Shaping a nanobody against a DUF6894 domain-containing protein

The target, a DUF6894 domain-containing protein from Nitrobacteraceae: MPRYFFHVHNVEPSIDTQGEELPDDEAAWREATSYAGALFKDIDGRFRPGQEWSLEVMNETRKPIFFIHVGSRRKK

The starting binder, a nanobody: QLQLVESGGGLVQAGGSMRLSCAASGTSGIISIGWHRQAPGKQRELVAKIEGGGPLYDDSVKGRFTISRDNTKNTVYLQMNSLKVEDTAVYYCAALAIGGGLRYYWGQGTQVTVSS

Structure prediction before any mutation:
């Protein structure tokens, strides 16, 4: 099975050096959305306007294939 | 996989101080890491953690406990000052990490006993 890597960038990057074997890109996307939800829940409302974080999915040839970006801003 | 190994702990008099250490090893990317405790007959509860927004403390330990992280040693410390008998518990290092999945990891715990 292909191996996928899930990198998280918040204030400090969290680099997935181990990866996870998944059947295909669709499975990797479903894992990415699940991880994004869990990360947002772990922040527990401390996400302030102007802050951002992201989750990047790379395949085993080190190509980025999906990117989830969560940004925020105060609107004037 | 991430492994967490606690050290420190033991017996201390009320009003005293103690420092716990948690060494993290493995290939996982740590997202948040901190300490929980479980007193006899009680549920495990968060004490302090470090996450992207900085340190977070339970109200019962604010001003007395300090969490810090040494990224060069991949080690997290809990400095506990002005210890009270009610701080007696098993203290567990815990981390949310990415690597072979997104998972919480737990150490085996270290006993802290505060005597009057």

The site on the target includes a helix bearing Y35, L39 and D42, strand residues such as F6 and S14, and loops carrying Q18 and R46. All structures and binding effects here are computed predictions, not experimental findings. Numbering is sequential along each chain rather than by an antibody scheme, and residues below are the binder's unless labelled as the target's.

Is the G29T candidate a stronger or weaker binder than the starting design? Prediction: stronger. In CDR1, G29 only grazes target S14 and I15. Threonine rests against target S14 and hydrogen-bonds to the backbone of target I15, while T27 settles against target Q18. These gains apparently outweigh the loss of a Q1 hydrogen bond and an E51 salt bridge. G29T is carried forward.

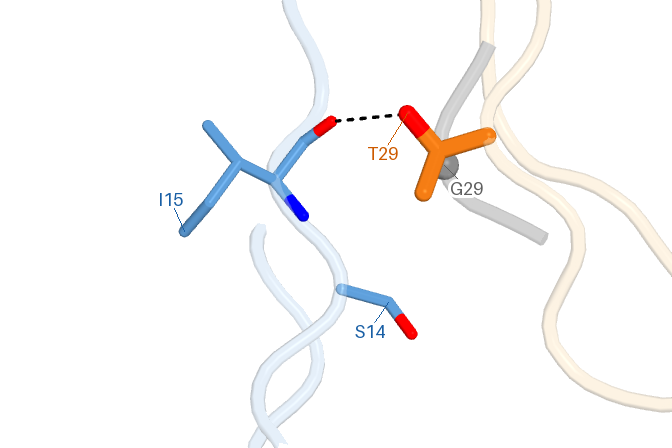
G29T beside target S14 and I15, with the old side chain gray, the new one orange and target residues blue. Dashes in these pictures mark polar contacts in a single prediction; the text follows the consensus of the predictions, so the two can differ.

Relative to the best design so far, would K49M raise or lower binding? Prediction: lower it sharply. K49 in CDR2 forms a salt bridge with target D42 and hydrogen-bonds to its backbone. Methionine's side chain can do neither, a likely cause, although the candidate has no reliable modelled pose to inspect. K49 stays.

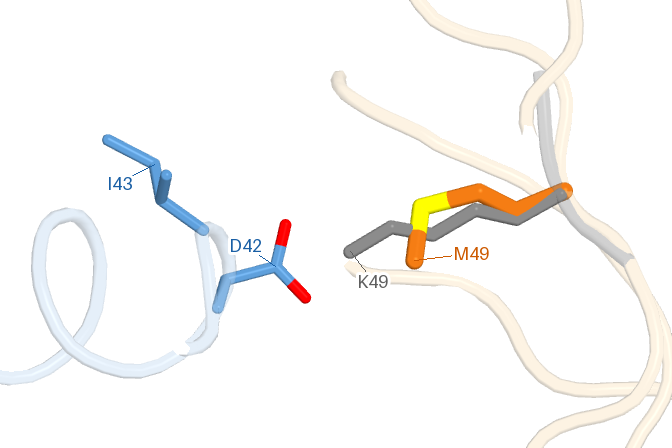
K49M laid onto the earlier design's pose, with target D42 and I43.

Does L56I enhance binding to the target? Prediction: no, binding is essentially unaltered. Leucine and isoleucine both lie against target R46 from this CDR2 position, suggesting that either hydrophobic shape serves. L56 is retained.

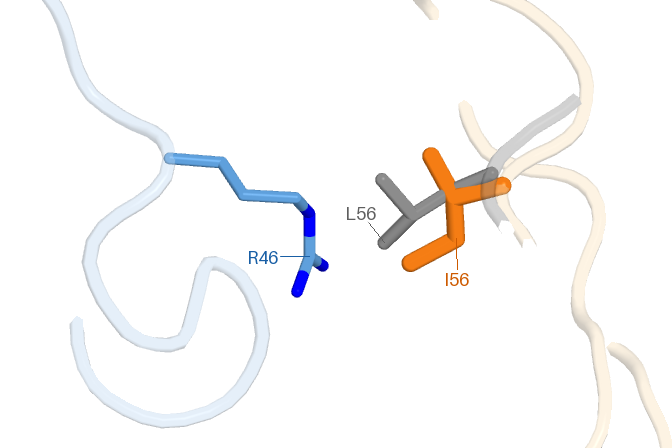
L56I beside target R46.

Is G99A expected to increase affinity? Prediction: no, a decrease is expected. Neither residue makes much contact from this spot in CDR3. With alanine, however, G100 loses its backbone hydrogen bond to target G19, I98 leaves target F6, and I31 leaves target V8. Glycine may permit a loop shape that positions its neighbours, and it is kept.

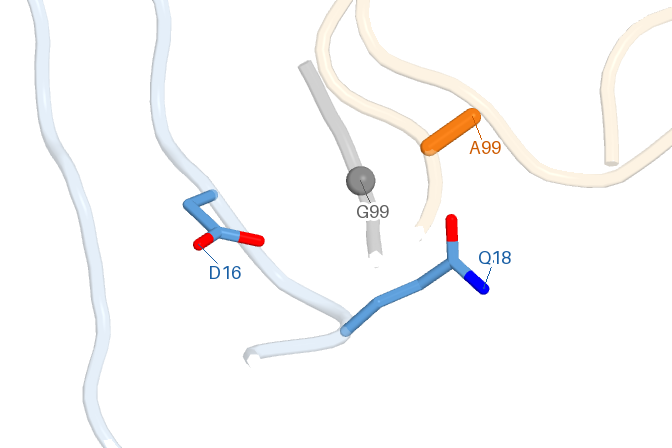
G99A near target D16 and Q18.

In what direction, if any, would Y104R move binding? Prediction: steeply downward. Y104 in CDR3 hydrogen-bonds to target D42. Arginine might seem a natural partner for that acid, but no dependable pose emerges. The rigid ring may place its hydroxyl in a way that a flexible side chain cannot imitate. Y104 stays.

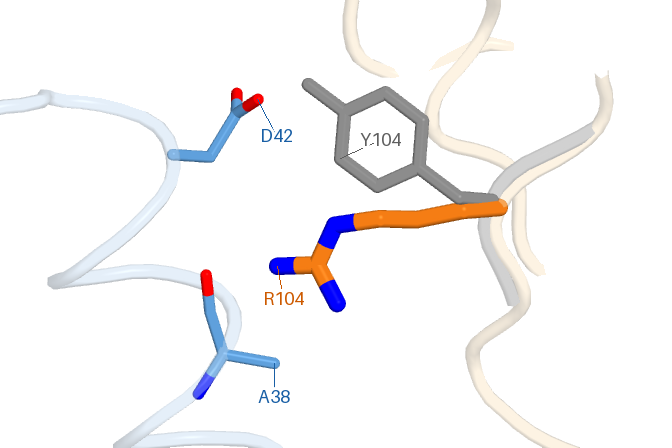
Y104R laid onto the earlier design's pose, with target A38 and D42.

What happens to affinity when G99P is introduced? Prediction: it falls greatly. G99 only brushes target D16 and Q18, yet the proline candidate cannot be placed with confidence. Alanine and proline both restrict the backbone, proline more severely, which fits a need for glycine's freedom here. G99 remains.

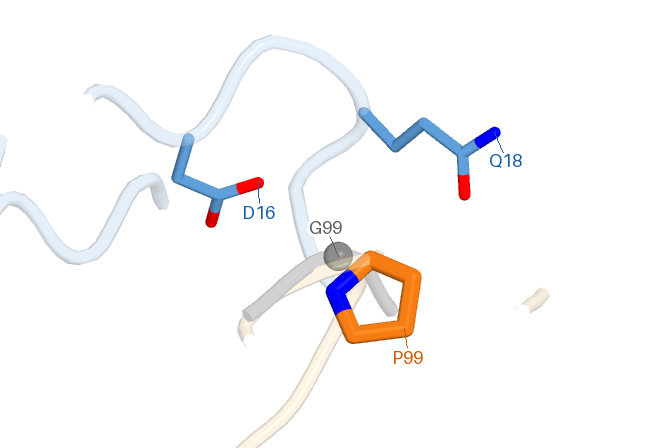
G99P near target D16 and Q18.

Which better describes T29N, a stronger binder than the best design so far or a weaker one? Prediction: a weaker one. Asparagine preserves the hydrogen bond to the backbone of target I15 but gives up the close fit against target S14. New contacts from Q1 and I98 do not appear to compensate. Threonine probably suits this spot because it both packs and bonds, and it is kept.

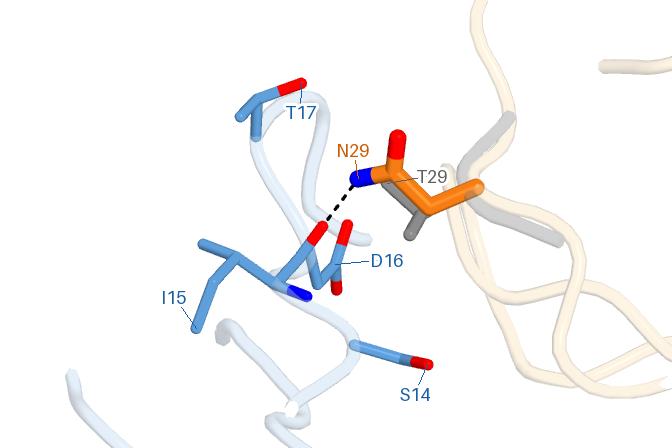
T29N with target S14, I15, D16 and T17.

Would L102V be expected to raise or lower binding? Prediction: lower it, most likely. L102 in CDR3 leans on target Y35 and L39, whereas the shorter valine scarcely reaches target Y35. I31 also loses its hold on target V8 and L39, and Y104 its hydrogen bond to target D42. Leucine's reach seems to help seat the binder on the helix, and L102 stays.

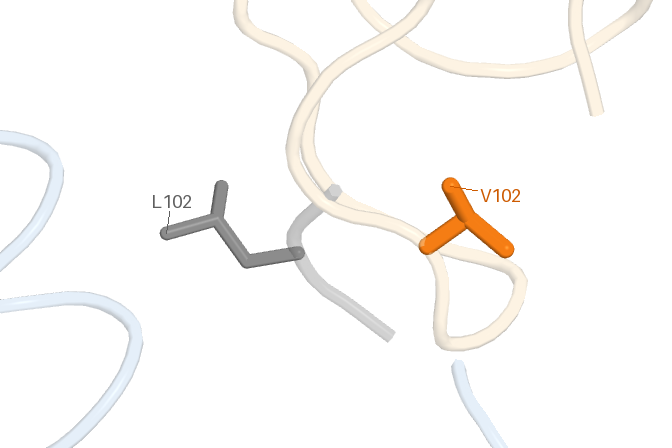
L102V, with the old binder laid onto the new pose.

Does T27Y enhance binding? Prediction: no, it greatly reduces binding. T27 in CDR1 both touches target Q18 closely and hydrogen-bonds to it. Tyrosine keeps only the packing, and I31 parts from target L39. The missing bond and the extra bulk may both contribute. T27 is retained.

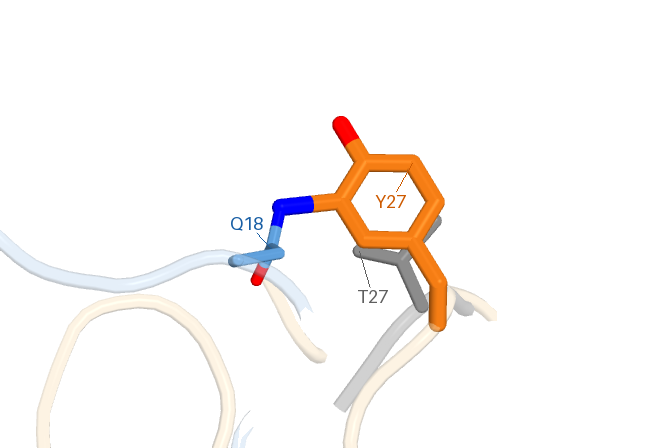
T27Y beside target Q18.

Is E51W expected to increase affinity for the target? Prediction: yes, a large increase is expected. E51 in CDR2 holds a negative charge near target D42, which is also negative. Tryptophan hydrogen-bonds to that aspartate instead and nestles against target N10, I43 and W53, while D58 gains a salt bridge to target R46. Relief of repulsion and burial of a broad ring probably both help, though this candidate cannot separate them. E51W joins G29T in the best design so far.

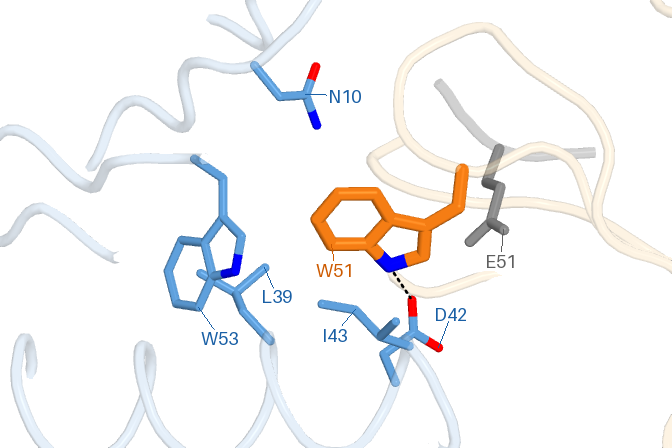
E51W among target N10, L39, D42, I43 and W53.

With W51 in place, in what direction, if any, would Y104R move binding? Prediction: far downward again. Y104 sits against target D42 and hydrogen-bonds to it. The arginine candidate adopts a different pose, where R104 forms salt bridges with target D16 and E20, lies against target Q18 and G19, and bonds to the latter's backbone. Attractive local contacts apparently cannot make up for abandoning the earlier arrangement. Y104 is kept.

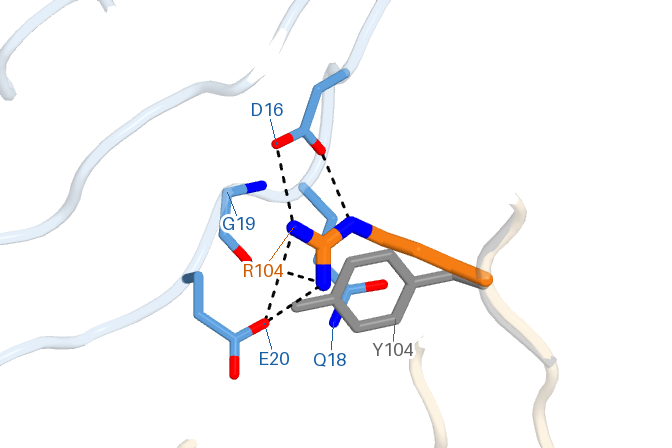
Y104R with target D16, Q18, G19 and E20, the old binder laid onto the new pose.

What happens to affinity when I30L is introduced? Prediction: it holds roughly steady. This CDR1 residue hydrogen-bonds to target S14 through its own backbone, which leucine does too. I98 loses contact with target Y35, at no evident cost. I30 remains.

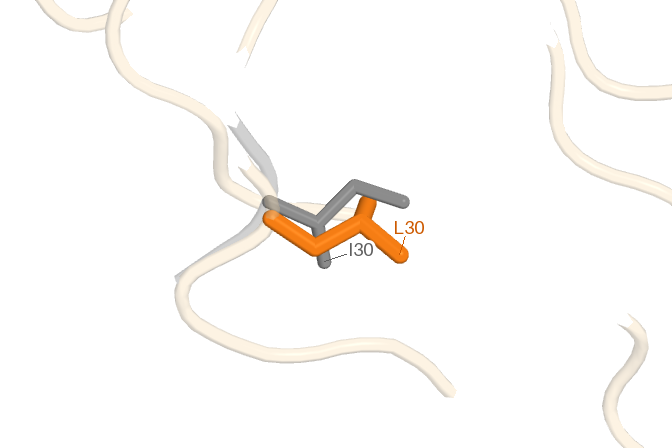
Close-up of I30L.

Is D58W a stronger or weaker binder than the best design so far? Prediction: a much weaker one. D58 in CDR2 pairs with the positive charge of target R46. Tryptophan cannot form that salt bridge and needs much more room. Either could matter, but the candidate yields no trustworthy pose to tell which. D58 stays.

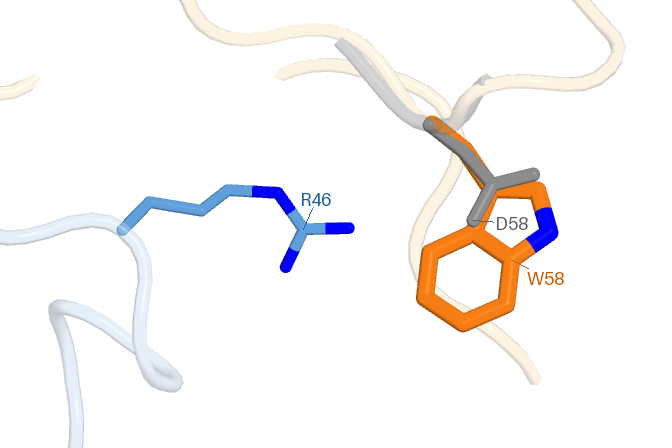
D58W laid onto the earlier design's pose, with target R46.

Would G52E be expected to raise or lower binding? Prediction: lower it, by a wide margin. G52 in CDR2 skims target N10 and V11. Glutamate presses against target N10, but the pose shifts and neighbouring W51 loses contact with target W53. There may be too little space here for a long, charged side chain. G52 is retained.

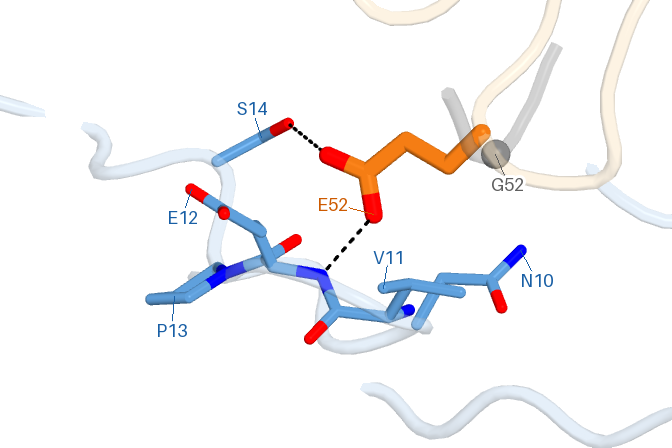
G52E beside target N10, V11, E12, P13 and S14.

Does G54L enhance binding to the target? Prediction: yes, it enhances binding. G54, also in CDR2, has no lasting contact with the target. Leucine reaches the ring of target F47, and W51 adds packing against target V8 and L39 and a backbone hydrogen bond to target N10. The substitution seems to extend the hydrophobic patch and seat the tryptophan more fully. G54L is carried forward.

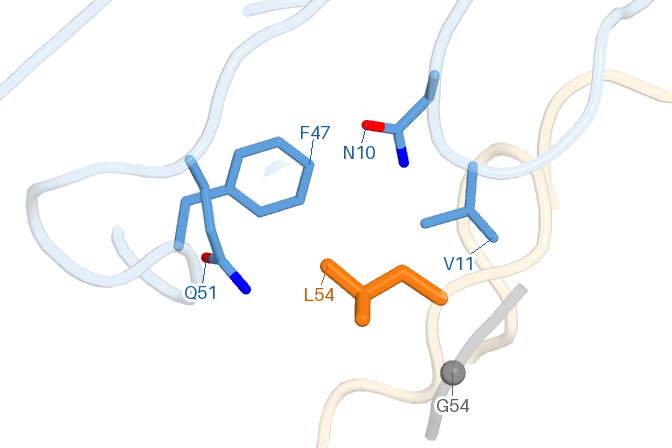
G54L with target N10, V11, F47 and Q51.

Is Y57Q expected to increase affinity? Prediction: no, little change is expected. Both side chains make only glancing contact with target R46, so this CDR2 position probably contributes little. Y57 stays.

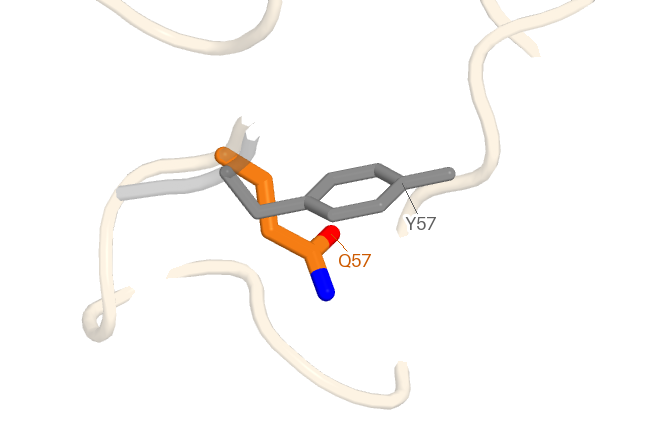
Close-up of Y57Q.

The best design overall is G29T/E51W/G54L, with a confidently modelled interface and far stronger predicted binding than the start: QLQLVESGGGLVQAGGSMRLSCAASGTSTIISIGWHRQAPGKQRELVAKIWGGLPLYDDSVKGRFTISRDNTKNTVYLQMNSLKVEDTAVYYCAALAIGGGLRYYWGQGTQVTVSS

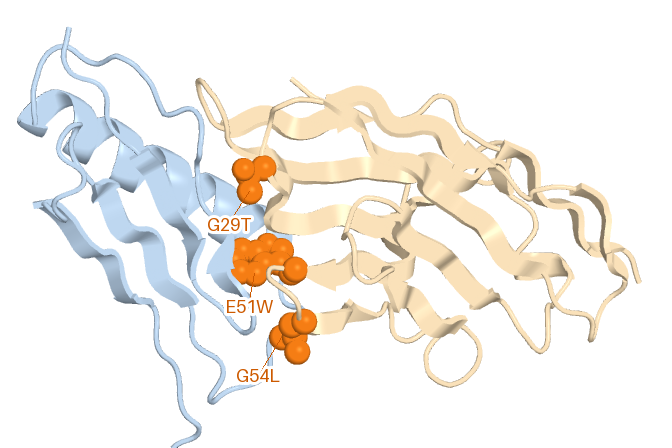
The whole final complex, with the target pale blue, the binder pale orange and the side chains of G29T/E51W/G54L as orange spheres.

The predictions favor a binder that surrounds target D42 with suitable partners: a positive lysine at 49 and aromatic hydrogen-bond donors, tryptophan at 51 and tyrosine at 104. They also favor covering the nearby hydrophobic surface, with W51 against target V8, L39, I43 and W53, L54 against target F47, and L102 long enough to reach target Y35. I31 and I98 add to this packing, though neither is varied. Small polar threonines at 27 and 29 suit the stretch from target S14 to Q18, and an acid at 58 complements target R46.

The predictions disfavor an acid at 51, bulky rings at 27 or 58, a shorter side chain at 102, loss of the charge at 49, and arginine at 104, while tolerating the substitutions tried at 30, 56 and 57. Glycines are best judged individually: those at 29 and 54 have room for a useful side chain, whereas those at 52 and 99 appear best left alone so that their neighbours keep their contacts.